# Minibinder mutations against an anaerobic benzoate catabolism transcriptional regulator

The target is the anaerobic benzoate catabolism transcriptional regulator from Microbacterium.

Target sequence: MVDTERSSALAHVIKTFRTEHVKMSRKELAKRSGVNESTIQKIEDGRSPNPGIFTIAAIAVELGLDVTDLLRRRTGPLRPQSLPRPAAPKSADDS

Starting binder: PSLFERLIEQSRDLVEKLEKRFPNQSPEARRFLRRVKRIIDRAAAAGPDGEDAPASERRLRNILNVLRAVWENYDEYNLDFEEEQ

All structures and binding outcomes here are computed predictions, not laboratory measurements.

## N65L + A69W

Binder Asn65 has no lasting contact with the target, and Ala69 grazes target Thr68 and Leu71. Predicted binding is about the same, so the starting design remains the current lead. The binder repositions, with Leu65 brushing target Val67 and Trp69 lying against Ile53, Ile56, Val67, Thr68 and Leu71. This largely nonpolar patch apparently has room for a big ring, though the extra contact brings no evident gain.

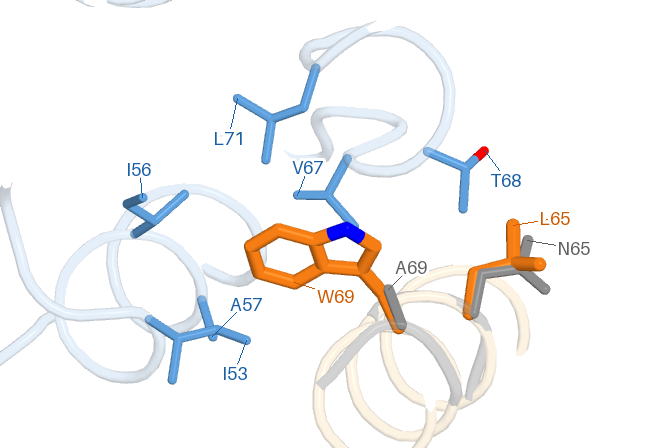
N65L + A69W near target Ile53, Val67 and Leu71, with old side chains gray, new ones orange and target residues blue. The close-ups each come from a single predicted structure, whose polar contacts are dashed; the text follows the consensus of the predictions, so the two can differ.

## E72I + Y77N

Binder Glu72 forms a salt bridge with target Arg72. Binder Tyr77 hydrogen-bonds to the backbone of target Pro51 and rests against Ile53 and Leu71. The modelled interaction holds roughly steady, and the lead stays. Neither replacement keeps a stable contact as the binder resettles, which suggests those interactions are dispensable here.

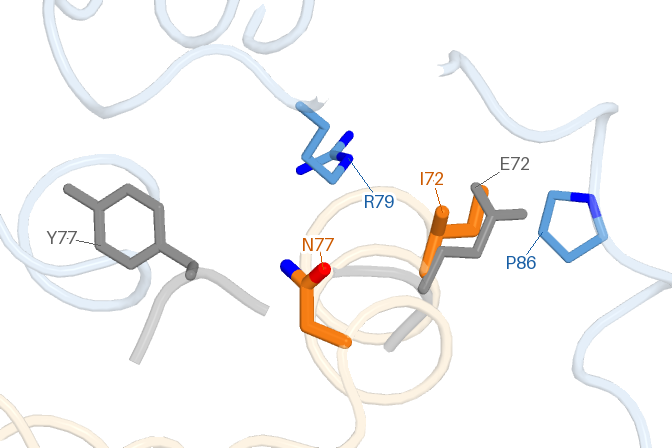
E72I + Y77N, with target Arg79 and Pro86.

## R58P + F81E

Binder Arg58 does not engage the target, while Phe81 leans on target Asn50. This mutant leaves predicted binding essentially unchanged and is not kept. The binding position moves, and neither new residue holds on to the target. The ring at 81 seems to contribute little.

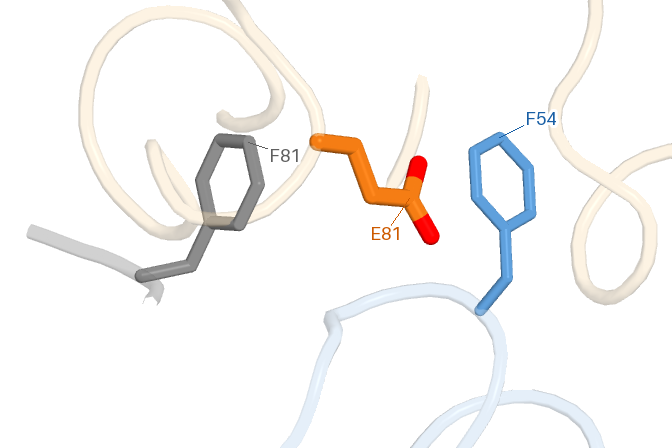
F81E, with target Phe54.

## R31K + V66F

Binder Arg31 skims target Gly34, and Val66 sits against target Ala57 and Val61. The pair is predicted to have little effect on stability, so the lead stands. Lys31 hydrogen-bonds to the Gly34 backbone, and Phe66 reaches target Ile53, Phe54, Ala57, Val67 and Leu71. In the altered arrangement, binder Val70 and Tyr74 lose target Phe54 while binder Phe81 picks it up. The larger ring may just trade one set of hydrophobic contacts for another.

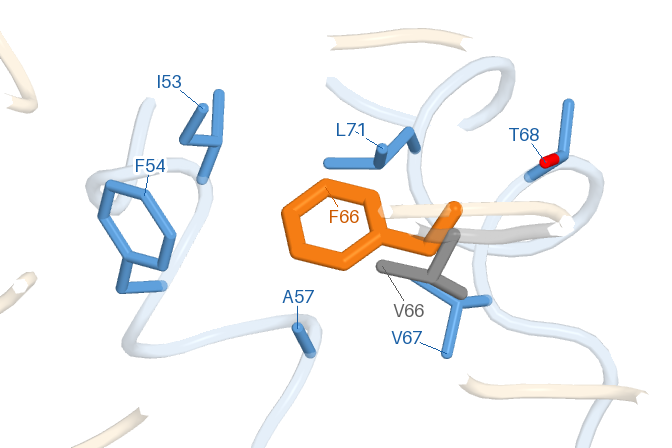
V66F among target Ile53, Phe54, Ala57, Val67 and Leu71.

## A29W + R31Y + V66P

Binder Ala29 touches target Phe54, Arg31 is just within reach of target Gly34, and Val66 meets target Ala57 and Val61. Together the mutations are predicted to destabilize the complex severely, and they are dropped. No reliable binding arrangement emerges. Proline could disrupt the binder's third helix, or tryptophan could crowd Phe54, but the effects cannot be separated.

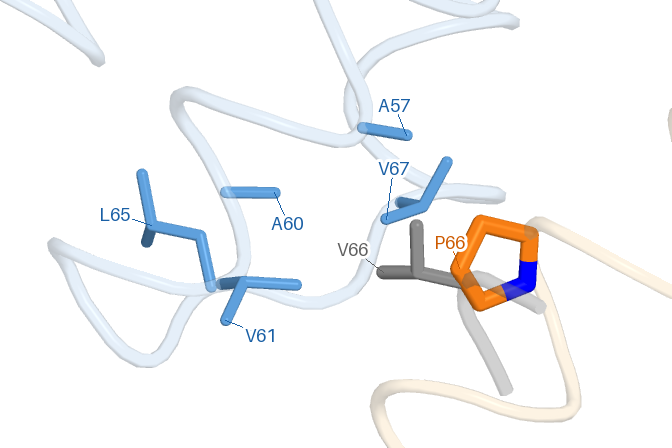
V66P, with target Ala57, Ala60, Val61, Leu65 and Val67.

## F32A + R61K

Binder Phe32 lies across target Phe54, Ala57 and Ala58, whereas Arg61 only brushes target Ala87. Predicted binding is far weaker, and the lead is unchanged. Ala32 makes only glancing contact with target Val35, Phe54 and Ala58, Lys61 makes none that lasts, and binder Tyr74 slips off Phe54. Removing a ring from a hydrophobic surface seems a likelier cause than the conservative lysine swap, although neither is tested alone.

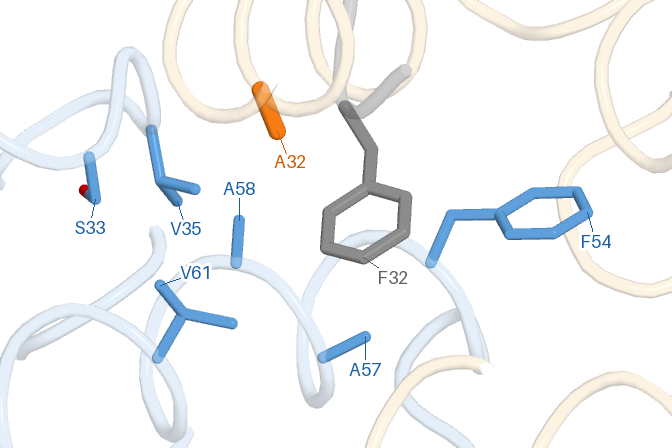
F32A facing target Phe54, Ala57, Ala58 and Val61.

## I63P + Y77I

Binder Ile63 rests on target Val61. Binder Tyr77 contacts target Ile53, Leu71 and the Pro51 backbone. The modelled interaction gets weaker, so the mutant is set aside. Pro63 hardly reaches Val61, Ile77 keeps the nonpolar contacts without the hydrogen bond, and binder Arg59 loses its salt bridge to target Glu62. Since an earlier mutant tolerates losing Tyr77, suspicion falls on proline, which cannot donate a helical backbone hydrogen bond.

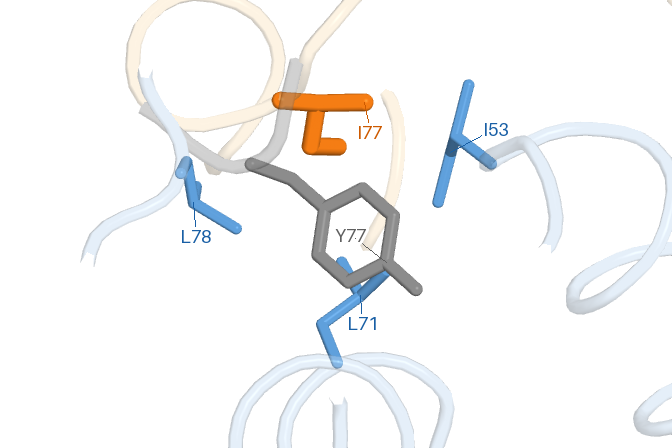
Y77I beside target Ile53, Leu71 and Leu78.

## V70N + E82N

Binder Val70 contacts target Phe54, and Glu82 lightly touches target Asn50. Predicted binding becomes much weaker, and neither mutation is retained. The mutant has no dependable docked structure to inspect. A plausible explanation is that Asn70 puts an amide on a greasy surface with few hydrogen-bond partners, though E82N may contribute.

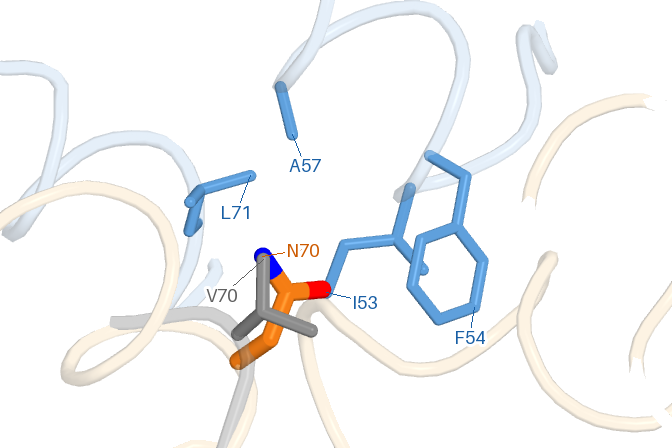
V70N overlaid on the lead's complex, with target Ile53, Phe54, Ala57 and Leu71.

## R31K + F81N

Binder Arg31 makes marginal contact with target Gly34, and Phe81 sits against target Asn50. These mutations are predicted to stabilize the complex, and the mutant becomes the current lead. After some repositioning, Lys31 fits more closely against Gly34, while Asn81 keeps the Asn50 contact. A small amide may suit that polar neighbor. However, R31K with V66F and the mutant carrying F81E both make little difference, so the credit stays with the pair.

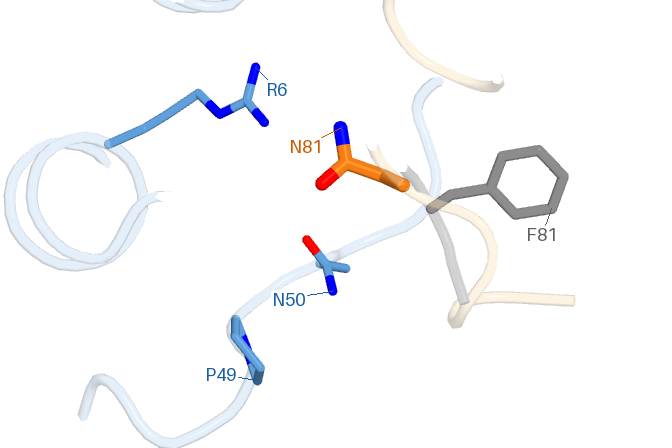
F81N near target Arg6, Pro49 and Asn50.

## F32Y + N65D

In the new lead, binder Phe32 covers target Phe54, Ala57, Ala58 and Val61, and Asn65 grazes target Asp66 and Thr68. The modelled interaction gets much weaker, so the pair is discarded. Of those partners, Tyr32 retains only Ala58, and Asp65 has none. The hydroxyl may be costly to bury, and Asp65 may be repelled by target Asp66. Both replacements of Phe32 accompany large losses, hinting that this site needs a purely nonpolar ring.

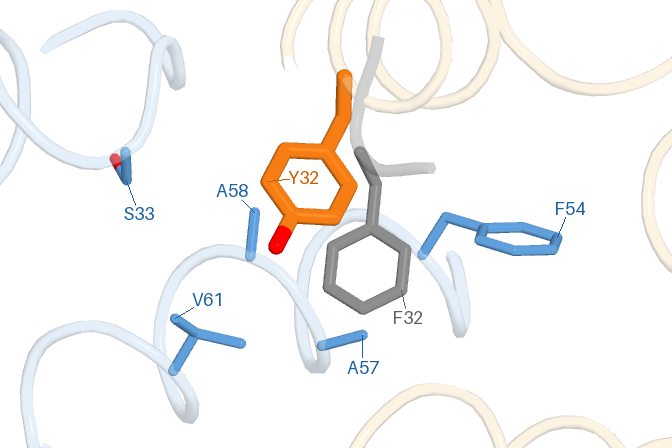
F32Y, with target Phe54, Ala57, Ala58 and Val61.

## V36I + E83S + E84S

Binder Val36 just reaches target Val61, Glu83 has no regular partner, and Glu84 lies against target Pro51. There is no real change in predicted binding, and the lead carries on. Ile36 meets Val61 more fully, Ser83 remains free, and Ser84 hydrogen-bonds to target Asp3. Binder Asp80 also gains a salt bridge with target Arg6. Polar contacts near the chain ends may be too exposed to add much.

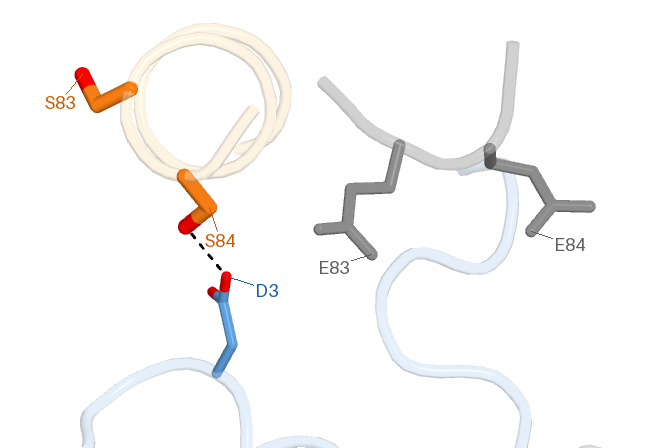
E83S + E84S, with target Asp3.

## R35W + D80T

Binder Arg35 lies along target Arg32 and Ser33, hydrogen-bonding to the Arg32 backbone. Binder Asp80 brushes target Met1. The complex is predicted to be about as stable as before, so the lead holds. Trp35 preserves those contacts and adds target Ala58, Val61 and Glu62, while Thr80 disengages. Meanwhile binder Lys31 leaves target Gly34 and binder Phe32 leaves Val61, possibly cancelling any benefit.

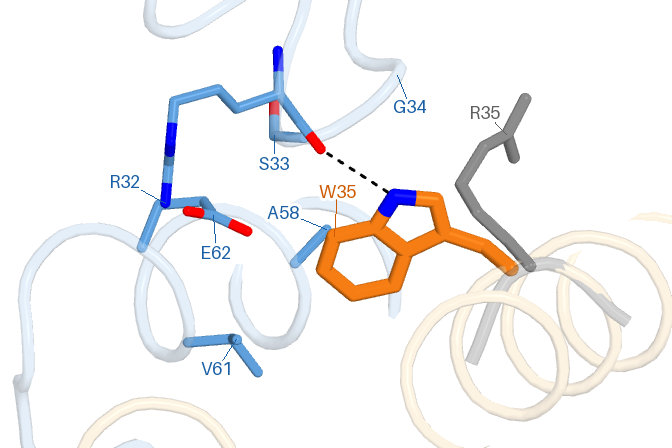
R35W among target Arg32, Ser33, Ala58, Val61 and Glu62.

## N78G + E84D

Binder Asn78 has no persistent target contact, and Glu84 touches target Pro51. The modelled interaction is much the same, and the mutations are not carried forward. Gly78 stays out of contact, and the shorter Asp84 only skims target Gly52. With serine also tolerated at 84, this end of the helix looks permissive.

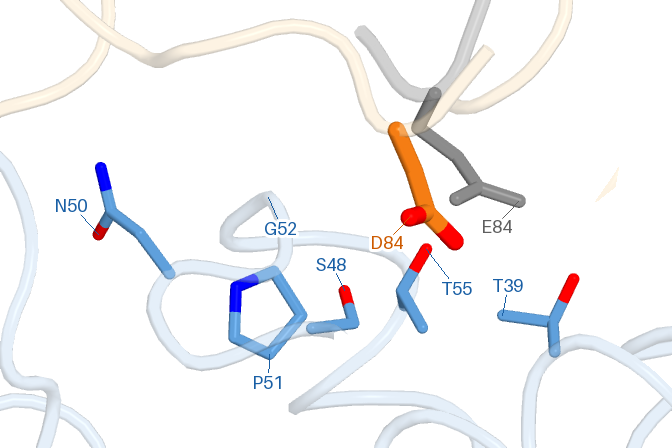
E84D near target Asn50, Pro51 and Gly52.

## V66E + N81Y

Binder Val66 nestles against target Ala57 and Val61, and Asn81 touches target Asn50. The mutant is predicted to destabilize the complex greatly and is rejected. Its placement is too uncertain to assign contacts. Position 81 accepts an aromatic ring in the starting design, so the likelier problem is burying a charge at 66, where nonpolar valine and phenylalanine both fit.

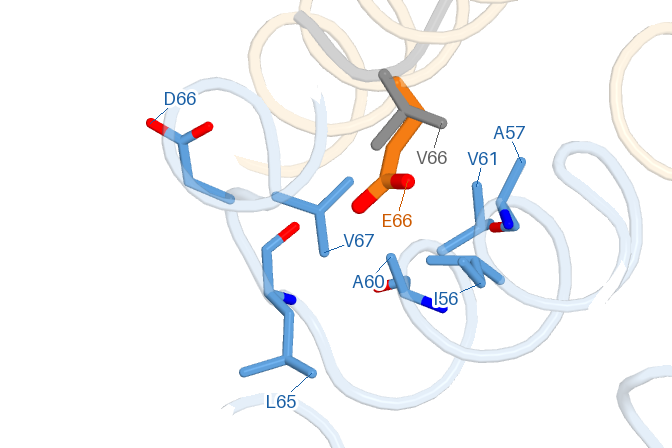
V66E overlaid on the lead's complex, with target Ala57, Ala60, Val61 and Val67.

## E72I + N73D

Binder Glu72 now only grazes target Arg72, while Asn73 contacts target Leu71 and Arg72. Predicted binding is weaker, leaving the lead in place. Ile72 has no steady partner, Asp73 moves to target Ile53, and binder Tyr77 loses target Arg6, Pro51 and Ile53. E72I is tolerated in an earlier pairing, which points tentatively to the new charge beside hydrophobic residues.

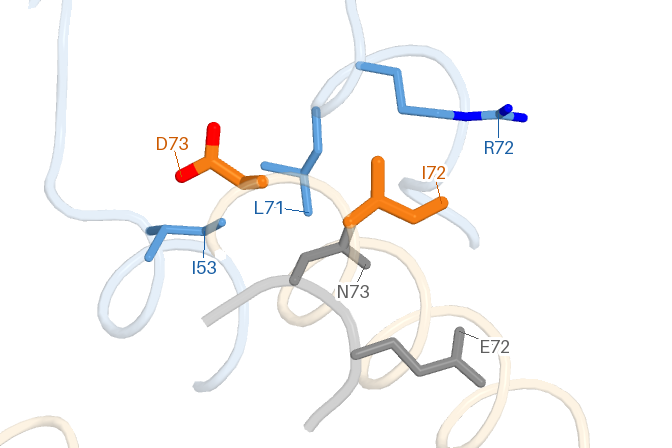
E72I + N73D, with target Ile53, Leu71 and Arg72.

## F22H + R59Y

Binder Phe22 sits in a loop without lasting target contact, and Arg59 forms a salt bridge with target Glu62. The modelled interaction gets stronger, making this the current lead. His22 stays off the target, while Tyr59 lies against Val61 and Glu62 and hydrogen-bonds to the latter. As the binder adjusts, its Arg35 gains a hydrogen bond to the backbone of target Lys31, and its Tyr77 loses the one to Pro51. Tyrosine plausibly suits this boundary by offering both a nonpolar face and a hydroxyl, though F22H could help indirectly.

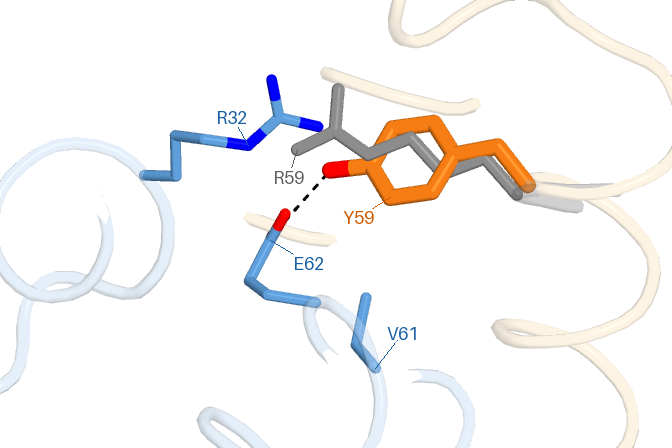
R59Y beside target Arg32, Val61 and Glu62.

## I39K + N81R + E82L

Binder Ile39 makes slight contact with target Glu62, as Asn81 does with target Gly52, and Glu82 is unengaged. Predicted binding is stronger, and all three mutations enter the current lead. Lys39 forms a salt bridge with Glu62 and a hydrogen bond to the backbone of target Arg32. Arg81 and Leu82 make no stable contacts. Lysine seems the likeliest contributor, supplying Glu62 with a positive partner after the loss of binder Arg59, but no mutant isolates it.

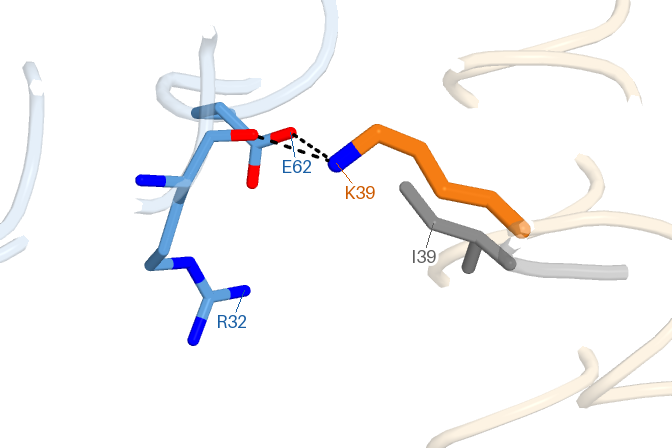
I39K, with target Arg32 and Glu62.

## N62H + N73L

Binder Asn62 hydrogen-bonds to the backbone of target Val61, and Asn73 rests against target Leu71. The pair is predicted to destabilize the complex and is not adopted. His62 bonds to the backbone of target Ala60 instead and touches Val61, Gly64 and Leu65. Leu73 meets target Thr68 and Leu71, while binder Tyr59 no longer lies against target Glu62. The added contacts do not explain the result, though the change around Glu62 may matter.

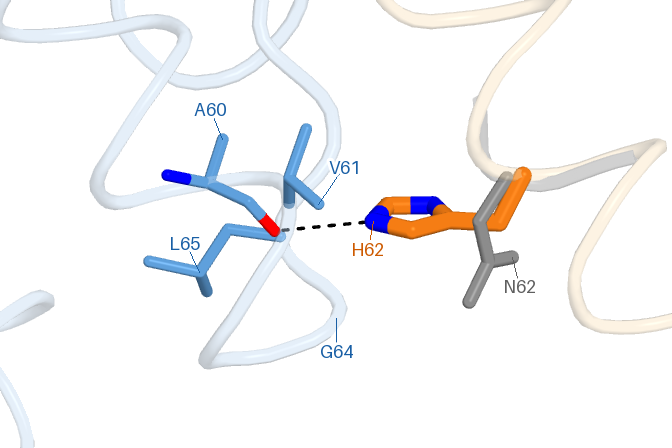
N62H near target Ala60, Val61, Gly64 and Leu65.

## The best design and what the target favors

The best design is the I39K + N81R + E82L mutant, which differs from the start by F22H + R31K + I39K + R59Y + F81R + E82L. Its predicted binding is far stronger than the starting binder's, and the interface is modelled with confidence.

Final binder: PSLFERLIEQSRDLVEKLEKRHPNQSPEARKFLRRVKRKIDRAAAAGPDGEDAPASERYLRNILNVLRAVWENYDEYNLDRLEEQ

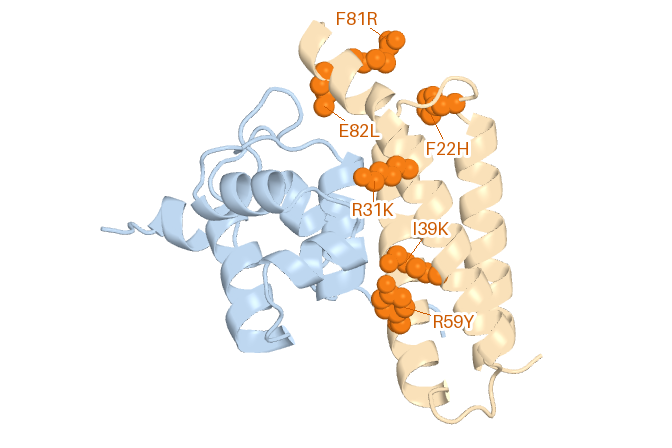
The whole final complex, with the target pale blue, the binder pale orange and side chains that differ from the start as orange spheres.

The predictions favor a nonpolar center over target Phe54, Ala57, Ala58, Val61 and Val67. On the binder, that means phenylalanine at 32 and hydrophobic residues at 66 and 70, flanked by Ala29, Ala69 and Tyr74.

At the rim, they favor hydrogen-bond donors and positive charge. Binder Lys31, Arg35 and Lys39 bond to the target backbone from Lys31 to Gly34, while binder Lys39 and Tyr59 share target Glu62. Asparagine is the preferred residue among those tried at binder positions 62 and 73, although each change comes with another mutation. The binder's C-terminal end is comparatively forgiving.

The models argue against shrinking Phe32 or adding a hydroxyl to it, placing polar or charged groups at 66 or 70, and putting proline at 63 or 66. Extra bulk at 35, 66 or 69 adds contacts but, in the pairings tried, no predicted strength.